A binder to this site on the phosphocarrier protein HPr faces a mostly helical surface where acidic and basic side chains mingle with a few hydrophobic ones. Charged groups are comfortable in water, so covering them pays only if the binder offers suitable partners in return. All structures and effects on binding described here come from computation, not experiment.

The target sequence is: MKSFDYVIKDPVGMHARPAAVLAKLVKESMTDVIITANGKSVDASQLMLVMGMGIKMGTKINVTIEGAKEEEAEEKLKEFFESRL

The starting binder, a nanobody, is: QVQLVESGGGSVQAGGSLRLSCVASGDTVLIYAMGWFRQAPGKEREGVAALNDEGTSIYYADSVKGRFTVSLDNAKNTVYLQMNSLKPEDTALYYCAATFDYRAELDDPESYKYWGQGTQVTVSA

Predicted starting complex, target first:
């Protein structure tokens, strides 16, 4: 299991496009990814659930990753957050 | 890591058309924007056309507006440049570029991390 924290920098927050990219990245990774924010935890592959979390600029999130390729998935997820959010 | 491979360059007479293609491979889900740049001998590399992965930000150089169209096929990870009404001044080496960063300035080559090797476009009078 891999885990990391991230503080959202995008002024718009987790809007539809980055949420869709996140869901696709998670599905392609073949790992179980949970995002936790604002007292909620959701499967990060589920676009509409992620959109409902109220993630905005300055929100601290936690990402947990579990699966055979969890190290590779962690690298790509960190890159995604740093470049898109 | 992303690899970019351009195709579709060649020689045409003024008034002609060409269609450039650029196929991305590797970490393509992370690509935020792709675009086309060009460099003529003795000149600086300049932005030609670019767009983000939503189509909500699109850039065209003033010199190509109305003649060139950039488009993206996300399913094929391919960006296209349709070049119509070509002029001798469009002669250049055309590069495909990609960036992961949503803060990128679409017209600025310094905003792009990944580059193709270029494809030559030559337009005869």
């Amino acid at each position: 299991m891999k885990s990391f924290d991230y503080v959202i920098k995008d002024p718009v927050g987790m809007h539809a496009r980055p949420a869709a990219v996140l869901a696709k990245l998670v599905k392609e990774s073949m790992t179980d990814v949970i995002i936790t924010a604002n007292g909620k935890s959701v499967d990060a592959s589920q676009l509409m659930l992620v959109m409902g979390m109220g993630i905005k600029m300055g929100t601290k999130i936690n990402v947990t990753i579990e699966g055979a390729k969890e190290e590779e998935a962690e690298e790509k997820l960190k890159e995604f957050f740093e470049s898109r959010l | 890591q992303v690899q970019l491979v351009e195709s579709g360059g060649g020689s045409v007479q003024a008034g002609g058309s060409l269609r450039l293609s650029c196929v991305a491979s590797g970490d393509t889900v992370l690509i935020y924007a792709m675009g086309w740049f060009r460099q003529a001998p003795g000149k600086e590399r300049e932005g030609v056309a670019a767009l983000n992965d939503e189509g909500t930000s699109i850039y065209y150089a003033d010199s190509v507006k109305g003649r060139f169209t950039v488009s993206l096929d996300n399913a094929k990870n391919t960006v296209y440049l349709q070049m119509n009404s070509l002029k001798p001044e469009d002669t250049a080496l055309y590069y495909c570029a990609a960036t992961f960063d949503y803060r990128a300035e679409l017209d600025d080559p310094e905003s792009y991390k990944y580059w193709g090797q270029g494809t030559q476009v030559t337009v005869s009078a």

Numbering is sequential along each chain, not by an antibody scheme. The starting design is the first current lead.

## Step 1: V29L/R103K

Binder V29, in CDR1, rests against target K24 and L25, while R103, in CDR3, hydrogen-bonds to the backbone of target E82. Would V29L/R103K leave the nanobody binding any differently from the current lead?

Result: Yes, far more weakly, by prediction. No reliable bound structure emerges. Both substitutions are conservative, and neither can be singled out as the cause.

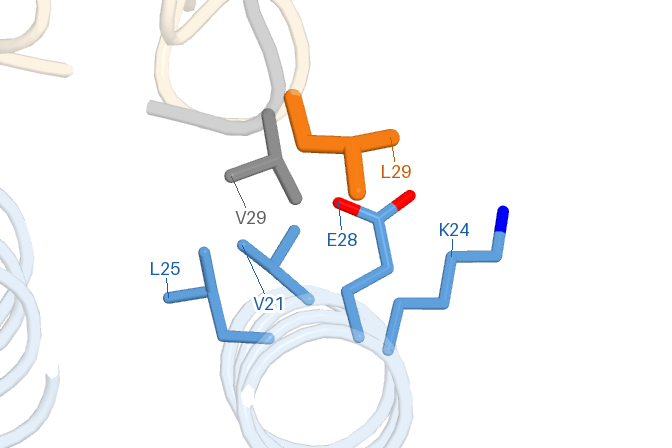
V29L is shown near target K24, L25 and E28, with the old side chain gray, the new one orange and target residues blue. Dashes in these pictures mark polar contacts in a single prediction; the discussion ignores those that don't recur across predictions.

## Step 2: L30Y/I31M

In CDR1, L30 lies against target E79 and F80, and the backbone of I31 hydrogen-bonds to target R84. What is the net effect of L30Y/I31M?

Result: A large predicted loss in binding, with no trustworthy pose. Methionine retains the backbone groups, so crowding by tyrosine is a plausible but unproven cause.

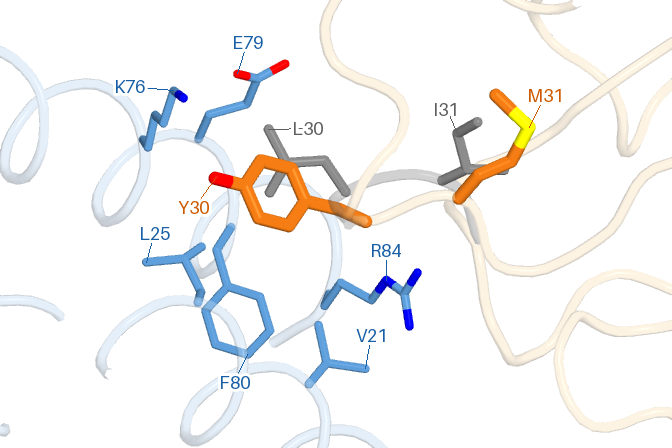
L30Y/I31M is shown with target E79, F80 and R84.

## Step 3: L30W/Y32D

Binder L30 touches target E79 and F80, and binder Y32 leans on target R84. Is L30W/Y32D a stronger binder than the current lead, or a weaker one?

Result: A much weaker one, as modelled, and its placement is uncertain. Tryptophan may be too bulky, and aspartate, though opposite in charge to arginine, gives up the ring's broad surface.

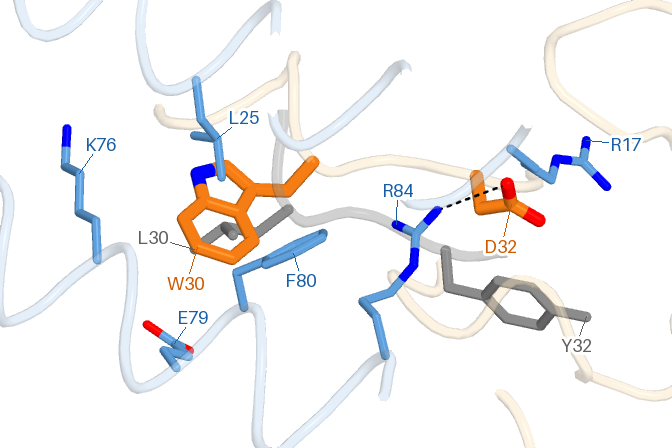
L30W/Y32D is shown with target E79, F80 and R84.

## Step 4: F100E/Y102D

In CDR3, F100 contacts target E79. Binder Y102 covers target D10, S83 and R84, with a backbone-to-backbone hydrogen bond to S83. Would F100E/Y102D change binding?

Result: Yes, predicted binding is far weaker, and no convincing complex forms. Placing acids near target E79 and D10 could cause repulsion.

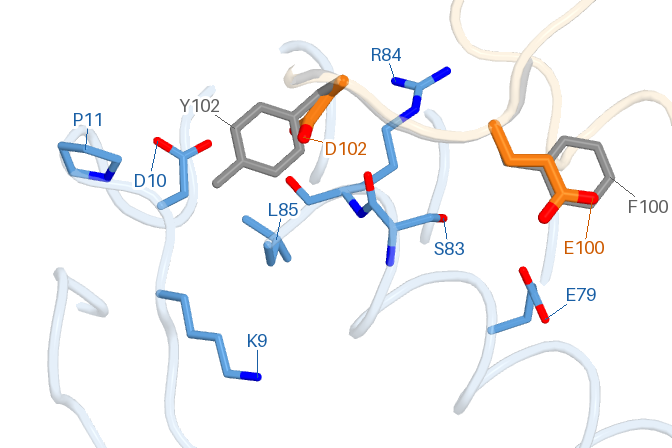
F100E/Y102D is laid onto the earlier design's pose, near target D10, E79, S83 and R84.

## Step 5: D53Y/Y102L

Binder D53, in CDR2, forms salt bridges with target R17 and R84, while binder Y102 sits on target D10, S83 and R84. What is the net effect of D53Y/Y102L?

Result: A large computed loss in binding. The model finds no dependable pose, perhaps because tyrosine cannot replace the charge pairing of D53, although leucine may also contribute.

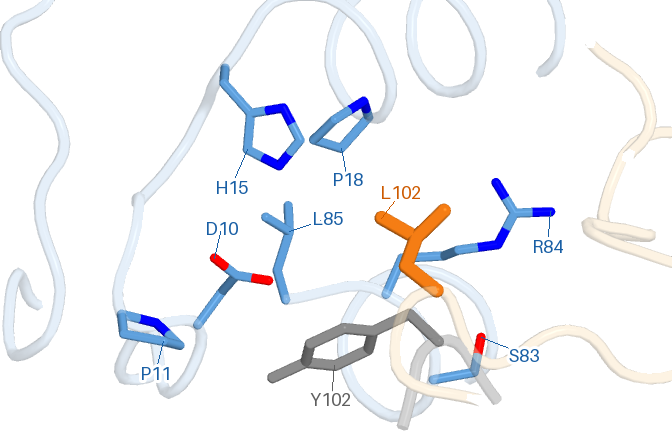
Y102L is shown with target D10, S83 and R84.

## Step 6: V29M/R103H

Binder V29 meets target K24 and L25, and binder R103 reaches the backbone of target E82. Which describes V29M/R103H: a stronger binder or a weaker one?

Result: A far weaker one, in the prediction. Methionine is longer than valine, and histidine shorter than arginine and mostly neutral, but without a credible pose the cause stays open.

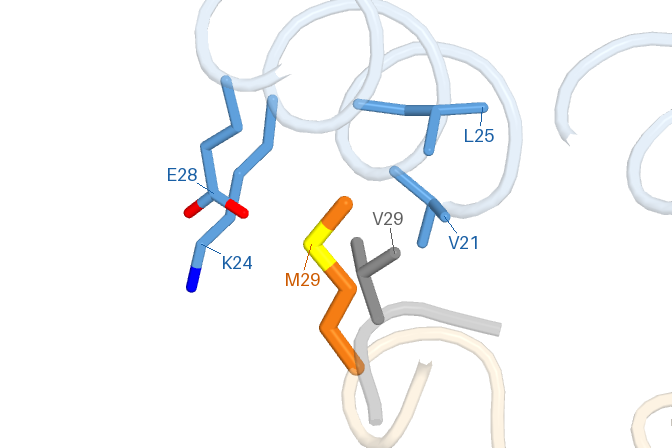
V29M is shown with target K24, L25 and E28.

## Step 7: Y32F/R103T

The binder's Y32 ring lies on target R84, and its R103 bonds to the target E82 backbone. Would Y32F/R103T bind any differently?

Result: Yes, it is expected to bind much more weakly, and it has no settled placement. The missing hydroxyl at 32 or the shorter reach at 103 could be responsible.

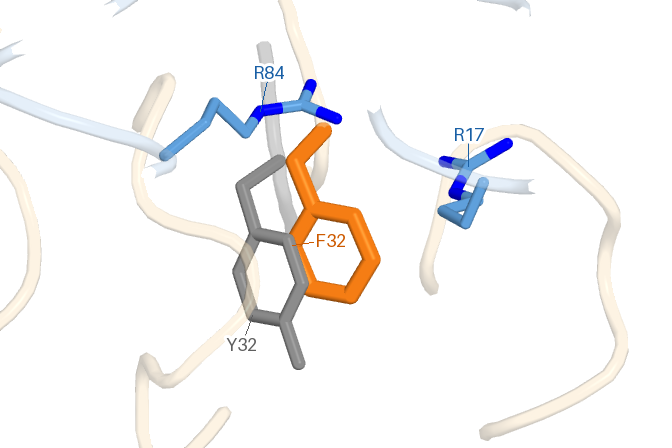
Y32F is shown with target R17 and R84.

## Step 8: Y32W/R103G

The same binder residues change, Y32 beside target R84 and R103 beside target E82. What is the net effect of Y32W/R103G?

Result: A large loss in predicted binding, with the complex unresolved. Tryptophan demands more room, while glycine removes a side chain and may loosen CDR3.

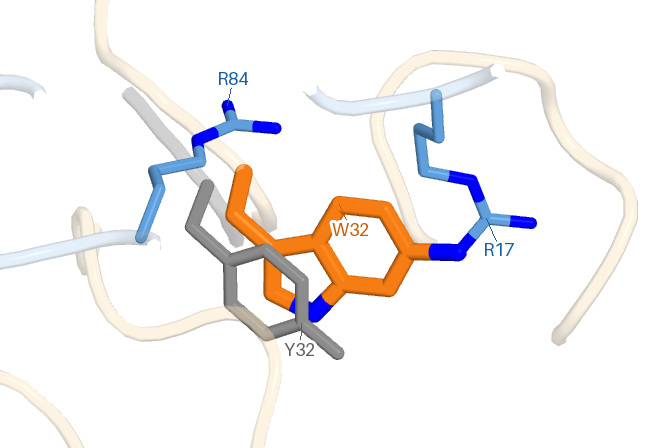
Y32W is shown with target R17 and R84.

## Step 9: L30Y/I31V

Binder L30 nestles against target E79 and F80, and binder I31 bonds through its backbone to target R84. Is L30Y/I31V the stronger binder or the weaker?

Result: Much the weaker, as computed, with no reliable pose. Tyrosine at 30 has now fared badly alongside different substitutions at 31, which casts suspicion on it without isolating it.

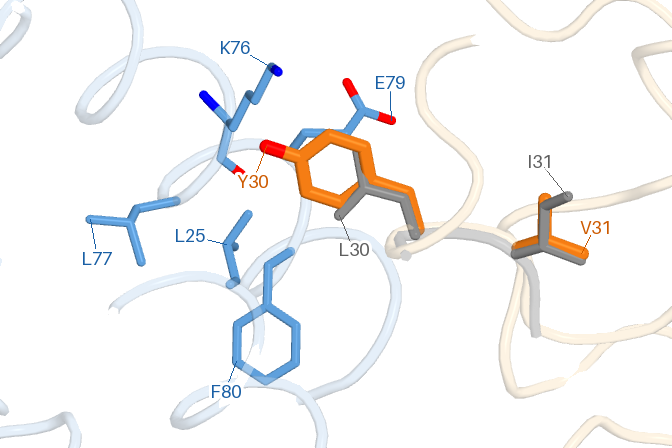
L30Y/I31V is laid onto the earlier design's pose, near target L25, E79 and F80.

## Step 10: E54D/F100M

Binder E54, in CDR2, rests on target R17, and binder F100 on target E79. Would E54D/F100M alter binding?

Result: Yes, modelled binding is far weaker, and the pose is doubtful. Charge and hydrophobic character are preserved, so the reach of glutamate or the flat shape of phenylalanine may matter.

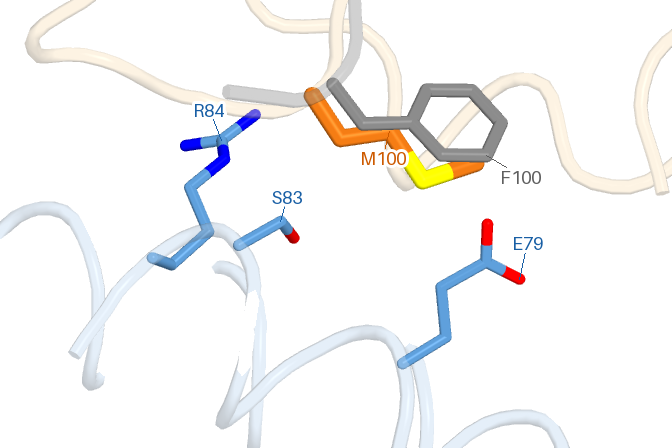
F100M is shown with target E79, S83 and R84.

## Step 11: L30V/F100V

Binder L30 and F100 both touch target E79, and L30 also meets target F80. What is the net effect of L30V/F100V?

Result: A large predicted loss in binding. No convincing placement is found, possibly because the smaller valines leave gaps against the helix.

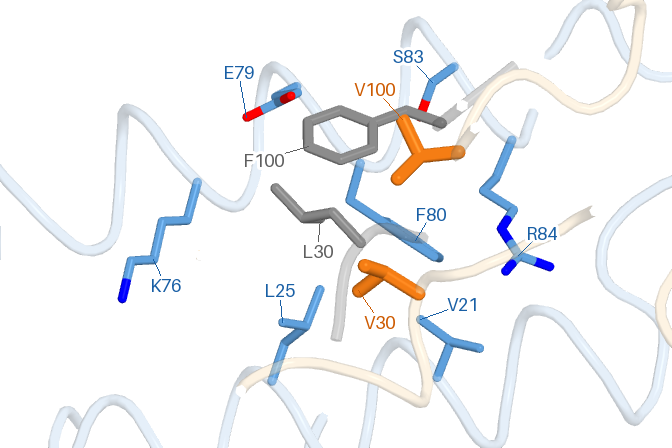
L30V/F100V is shown with target E79 and F80.

## Step 12: Y102S/R103Y

Binder Y102 covers target D10, S83 and R84, bonding backbone to backbone with S83, and binder R103 bonds to the target E82 backbone. Is Y102S/R103Y a stronger binder or a weaker one?

Result: A stronger one, by prediction, and both substitutions enter the current lead. S102 keeps the backbone pairing, adds a hydrogen bond to the target S83 backbone and still touches R84. Y103 gives up E82, but lies against target K9 and R84 and hydrogen-bonds to D10. Moving the ring along by a residue seems to let both side chains find polar partners, though their contributions cannot be separated.

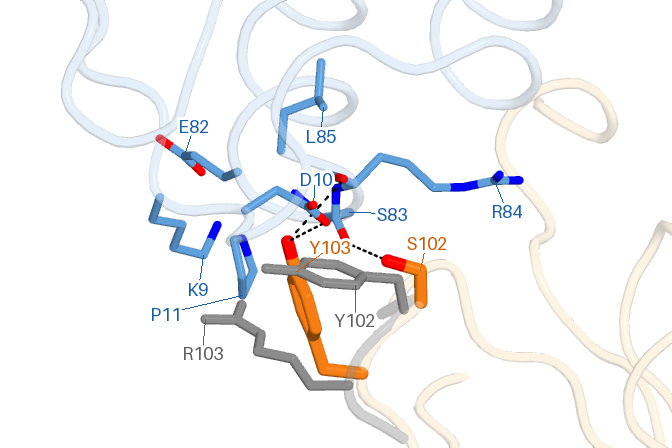
Y102S/R103Y is shown with target K9, D10, S83 and R84.

## Step 13: N52D/S111D

Neither N52 in CDR2 nor S111 in CDR3 has a lasting contact with the target. Would N52D/S111D make any difference to binding?

Result: Yes, predicted binding is stronger, and both are carried forward. D52 rests against target R17 and forms a salt bridge with it, while D111 makes no steady contact. Binder T56 also gains a hydrogen bond to R17, and binder D27 packs against target K76. The likeliest explanation is that aspartate adds a complementary charge with little change in shape, but D52 is not tested alone.

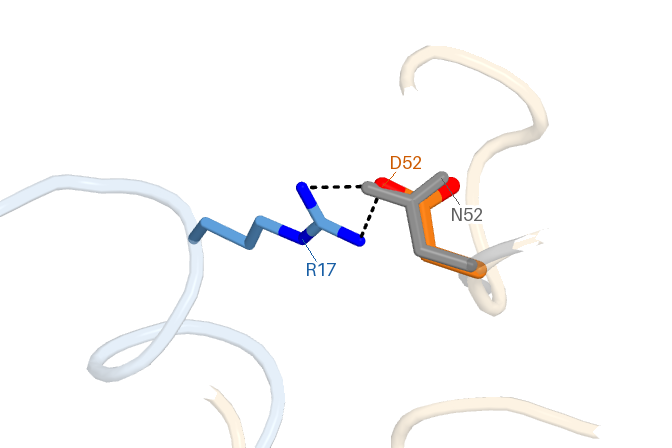
N52D is shown with target R17.

## Step 14: V29L/D101S

Binder V29 touches target K24 and L25, while D101 in CDR3 only grazes target S83. What is the net effect of V29L/D101S?

Result: A net gain in computed binding, making this the current lead. L29 keeps the old contacts and extends to target E28, and S101 still only brushes S83. Elsewhere, binder Y103 settles against S83 and binder K113 forms a salt bridge with target E79. Leucine's reach may help, as may removing an acid near an acidic helix. V29L is also part of the predicted loss in step 1, so its companion substitution or the surrounding design evidently matters.

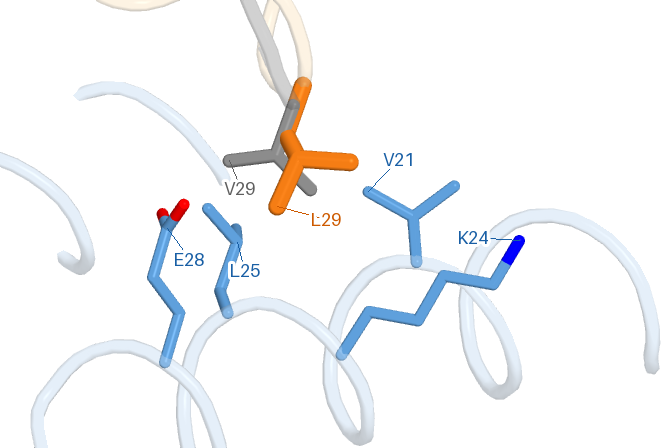
V29L is shown with target K24, L25 and E28.

## Step 15: F100N/K113G

Binder F100 lies on target E79 and bonds through its backbone to target R84, while binder K113 pairs with the charge of E79. Does F100N/K113G make a stronger binder or a weaker one?

Result: A weaker one, as modelled. N100 hydrogen-bonds to target E79, and its backbone to S83 and R84, but G113 has no steady contact. The new hydrogen bonds apparently do not repay the lost ring and salt bridge.

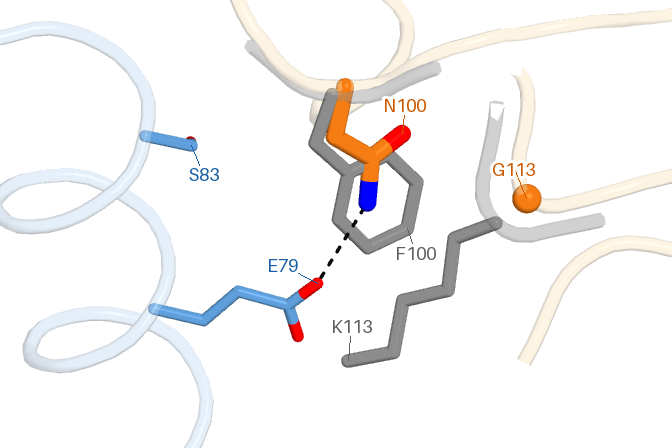
F100N/K113G is shown with target E79 and S83.

## Step 16: D27S/S102R

Binder D27, in CDR1, forms a salt bridge with target K76, and binder S102 hydrogen-bonds to the target S83 backbone. Would D27S/S102R bind differently from the current lead?

Result: Yes, far more weakly in the prediction, with no trustworthy pose. Serine removes the charge facing K76, and arginine may be crowded or repelled beside target R84.

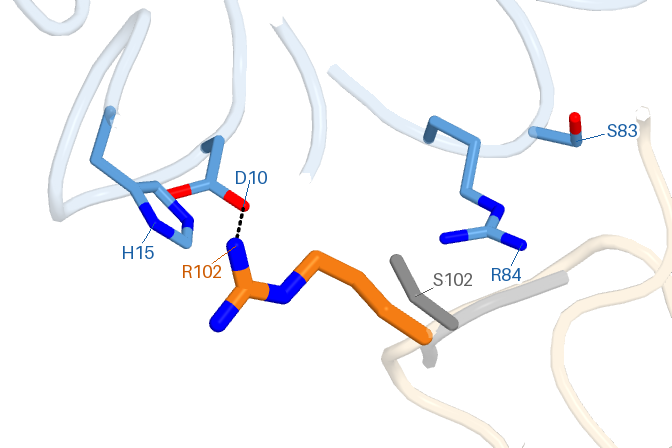
S102R is shown with target D10, S83 and R84.

## Step 17: D107G/Y112F

Binder D107 and Y112, both in CDR3, have no persistent target contacts. What is the net effect of D107G/Y112F?

Result: Essentially no net effect on predicted binding, and the current lead stays. The new residues also remain clear of the target. Binder I31 and F100 lose their backbone hydrogen bonds to target R84, and the contacts do not explain why this costs so little.

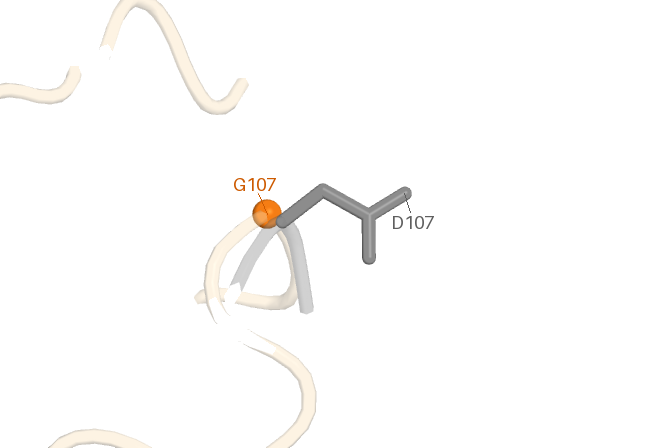
D107G is shown with no target residue close enough to draw.

## Step 18: D53Y/E54Q

Binder D53 and E54 each form a salt bridge with target R17, and E54 also lies against it. Is D53Y/E54Q stronger or weaker than the current lead?

Result: Far weaker, in computed binding. Y53 has no steady contact, and Q54 touches R17 without pairing charges. Binder D52 remains, so one acid appears insufficient here, although tyrosine's bulk could also interfere.

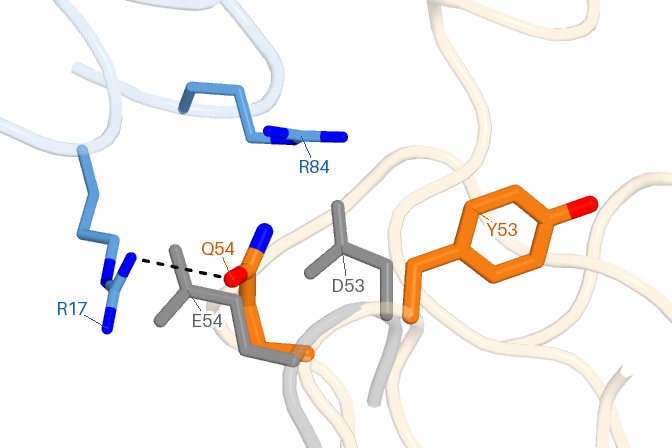
D53Y/E54Q is shown with target R17 and R84.

## Step 19: D27S/Y32W

Binder D27 pairs with target K76, and binder Y32 lies against target R17 and R84. Would D27S/Y32W change binding?

Result: Yes, it is predicted to be much weaker. S27 scarcely reaches K76, W32 still contacts both arginines, and binder L29 loses touch with target E28. The missing salt bridge is a likely cause, but the larger ring may also shift CDR1. Each substitution appears in an earlier large predicted loss.

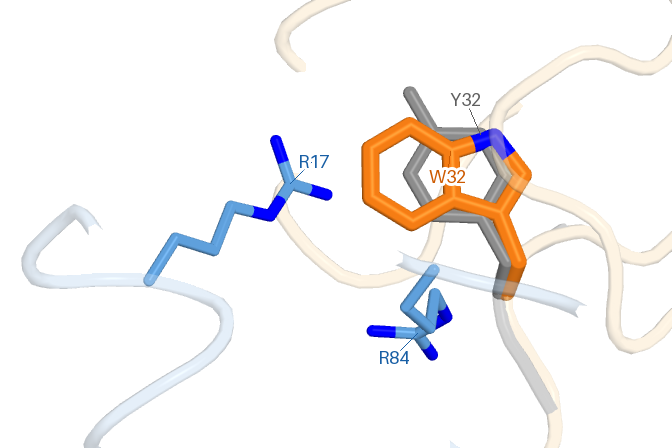
Y32W is shown with target R17 and R84.

## The best design

The best design is the lead from step 14, carrying V29L/N52D/D101S/Y102S/R103Y/S111D. It is predicted to bind far more strongly than the starting nanobody, with a confidently modelled interface.

Its sequence is: QVQLVESGGGSVQAGGSLRLSCVASGDTLLIYAMGWFRQAPGKEREGVAALDDEGTSIYYADSVKGRFTVSLDNAKNTVYLQMNSLKPEDTALYYCAATFSSYAELDDPEDYKYWGQGTQVTVSA

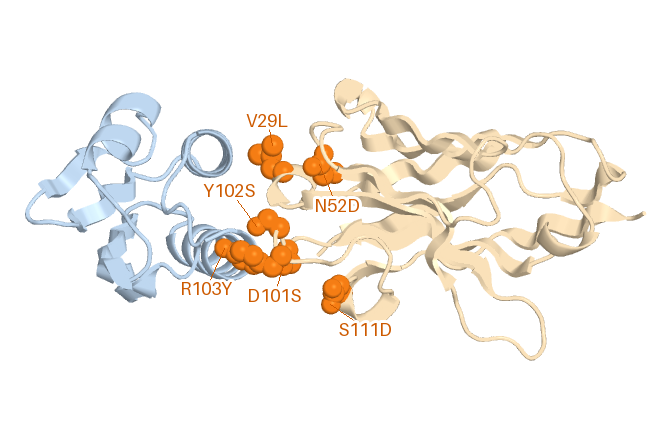
The whole final complex is shown with the target pale blue, the binder pale orange and the side chains that differ from the start as orange spheres.

## What does this target want from a binder?

The predictions favor matched charges: binder acids at 52, 53 and 54 around target R17, an aspartate at 27 for target K76, and a lysine at 113 for target E79.

They also favor closely fitted side chains between these pairs. Binder L29 covers target K24, L25 and E28, and binder L30 meets target L25 and F80. The binder's Y32 ring lies against target R17 and R84, and its F100 ring against target E79. A small serine at binder 102 bonds to the target S83 backbone, while tyrosine at 103 spans target K9, D10, S83 and R84. Target R84 also bonds to the binder backbone at 31 and 100.

The predictions argue against neutralizing the binder's paired charges, putting large rings or a smaller valine at 30, replacing the rings at 32 and 100, or placing aspartate, leucine or arginine at 102. Because every substitution is tested with a partner, these preferences are inferences about combinations, and least certain where no reliable pose is available.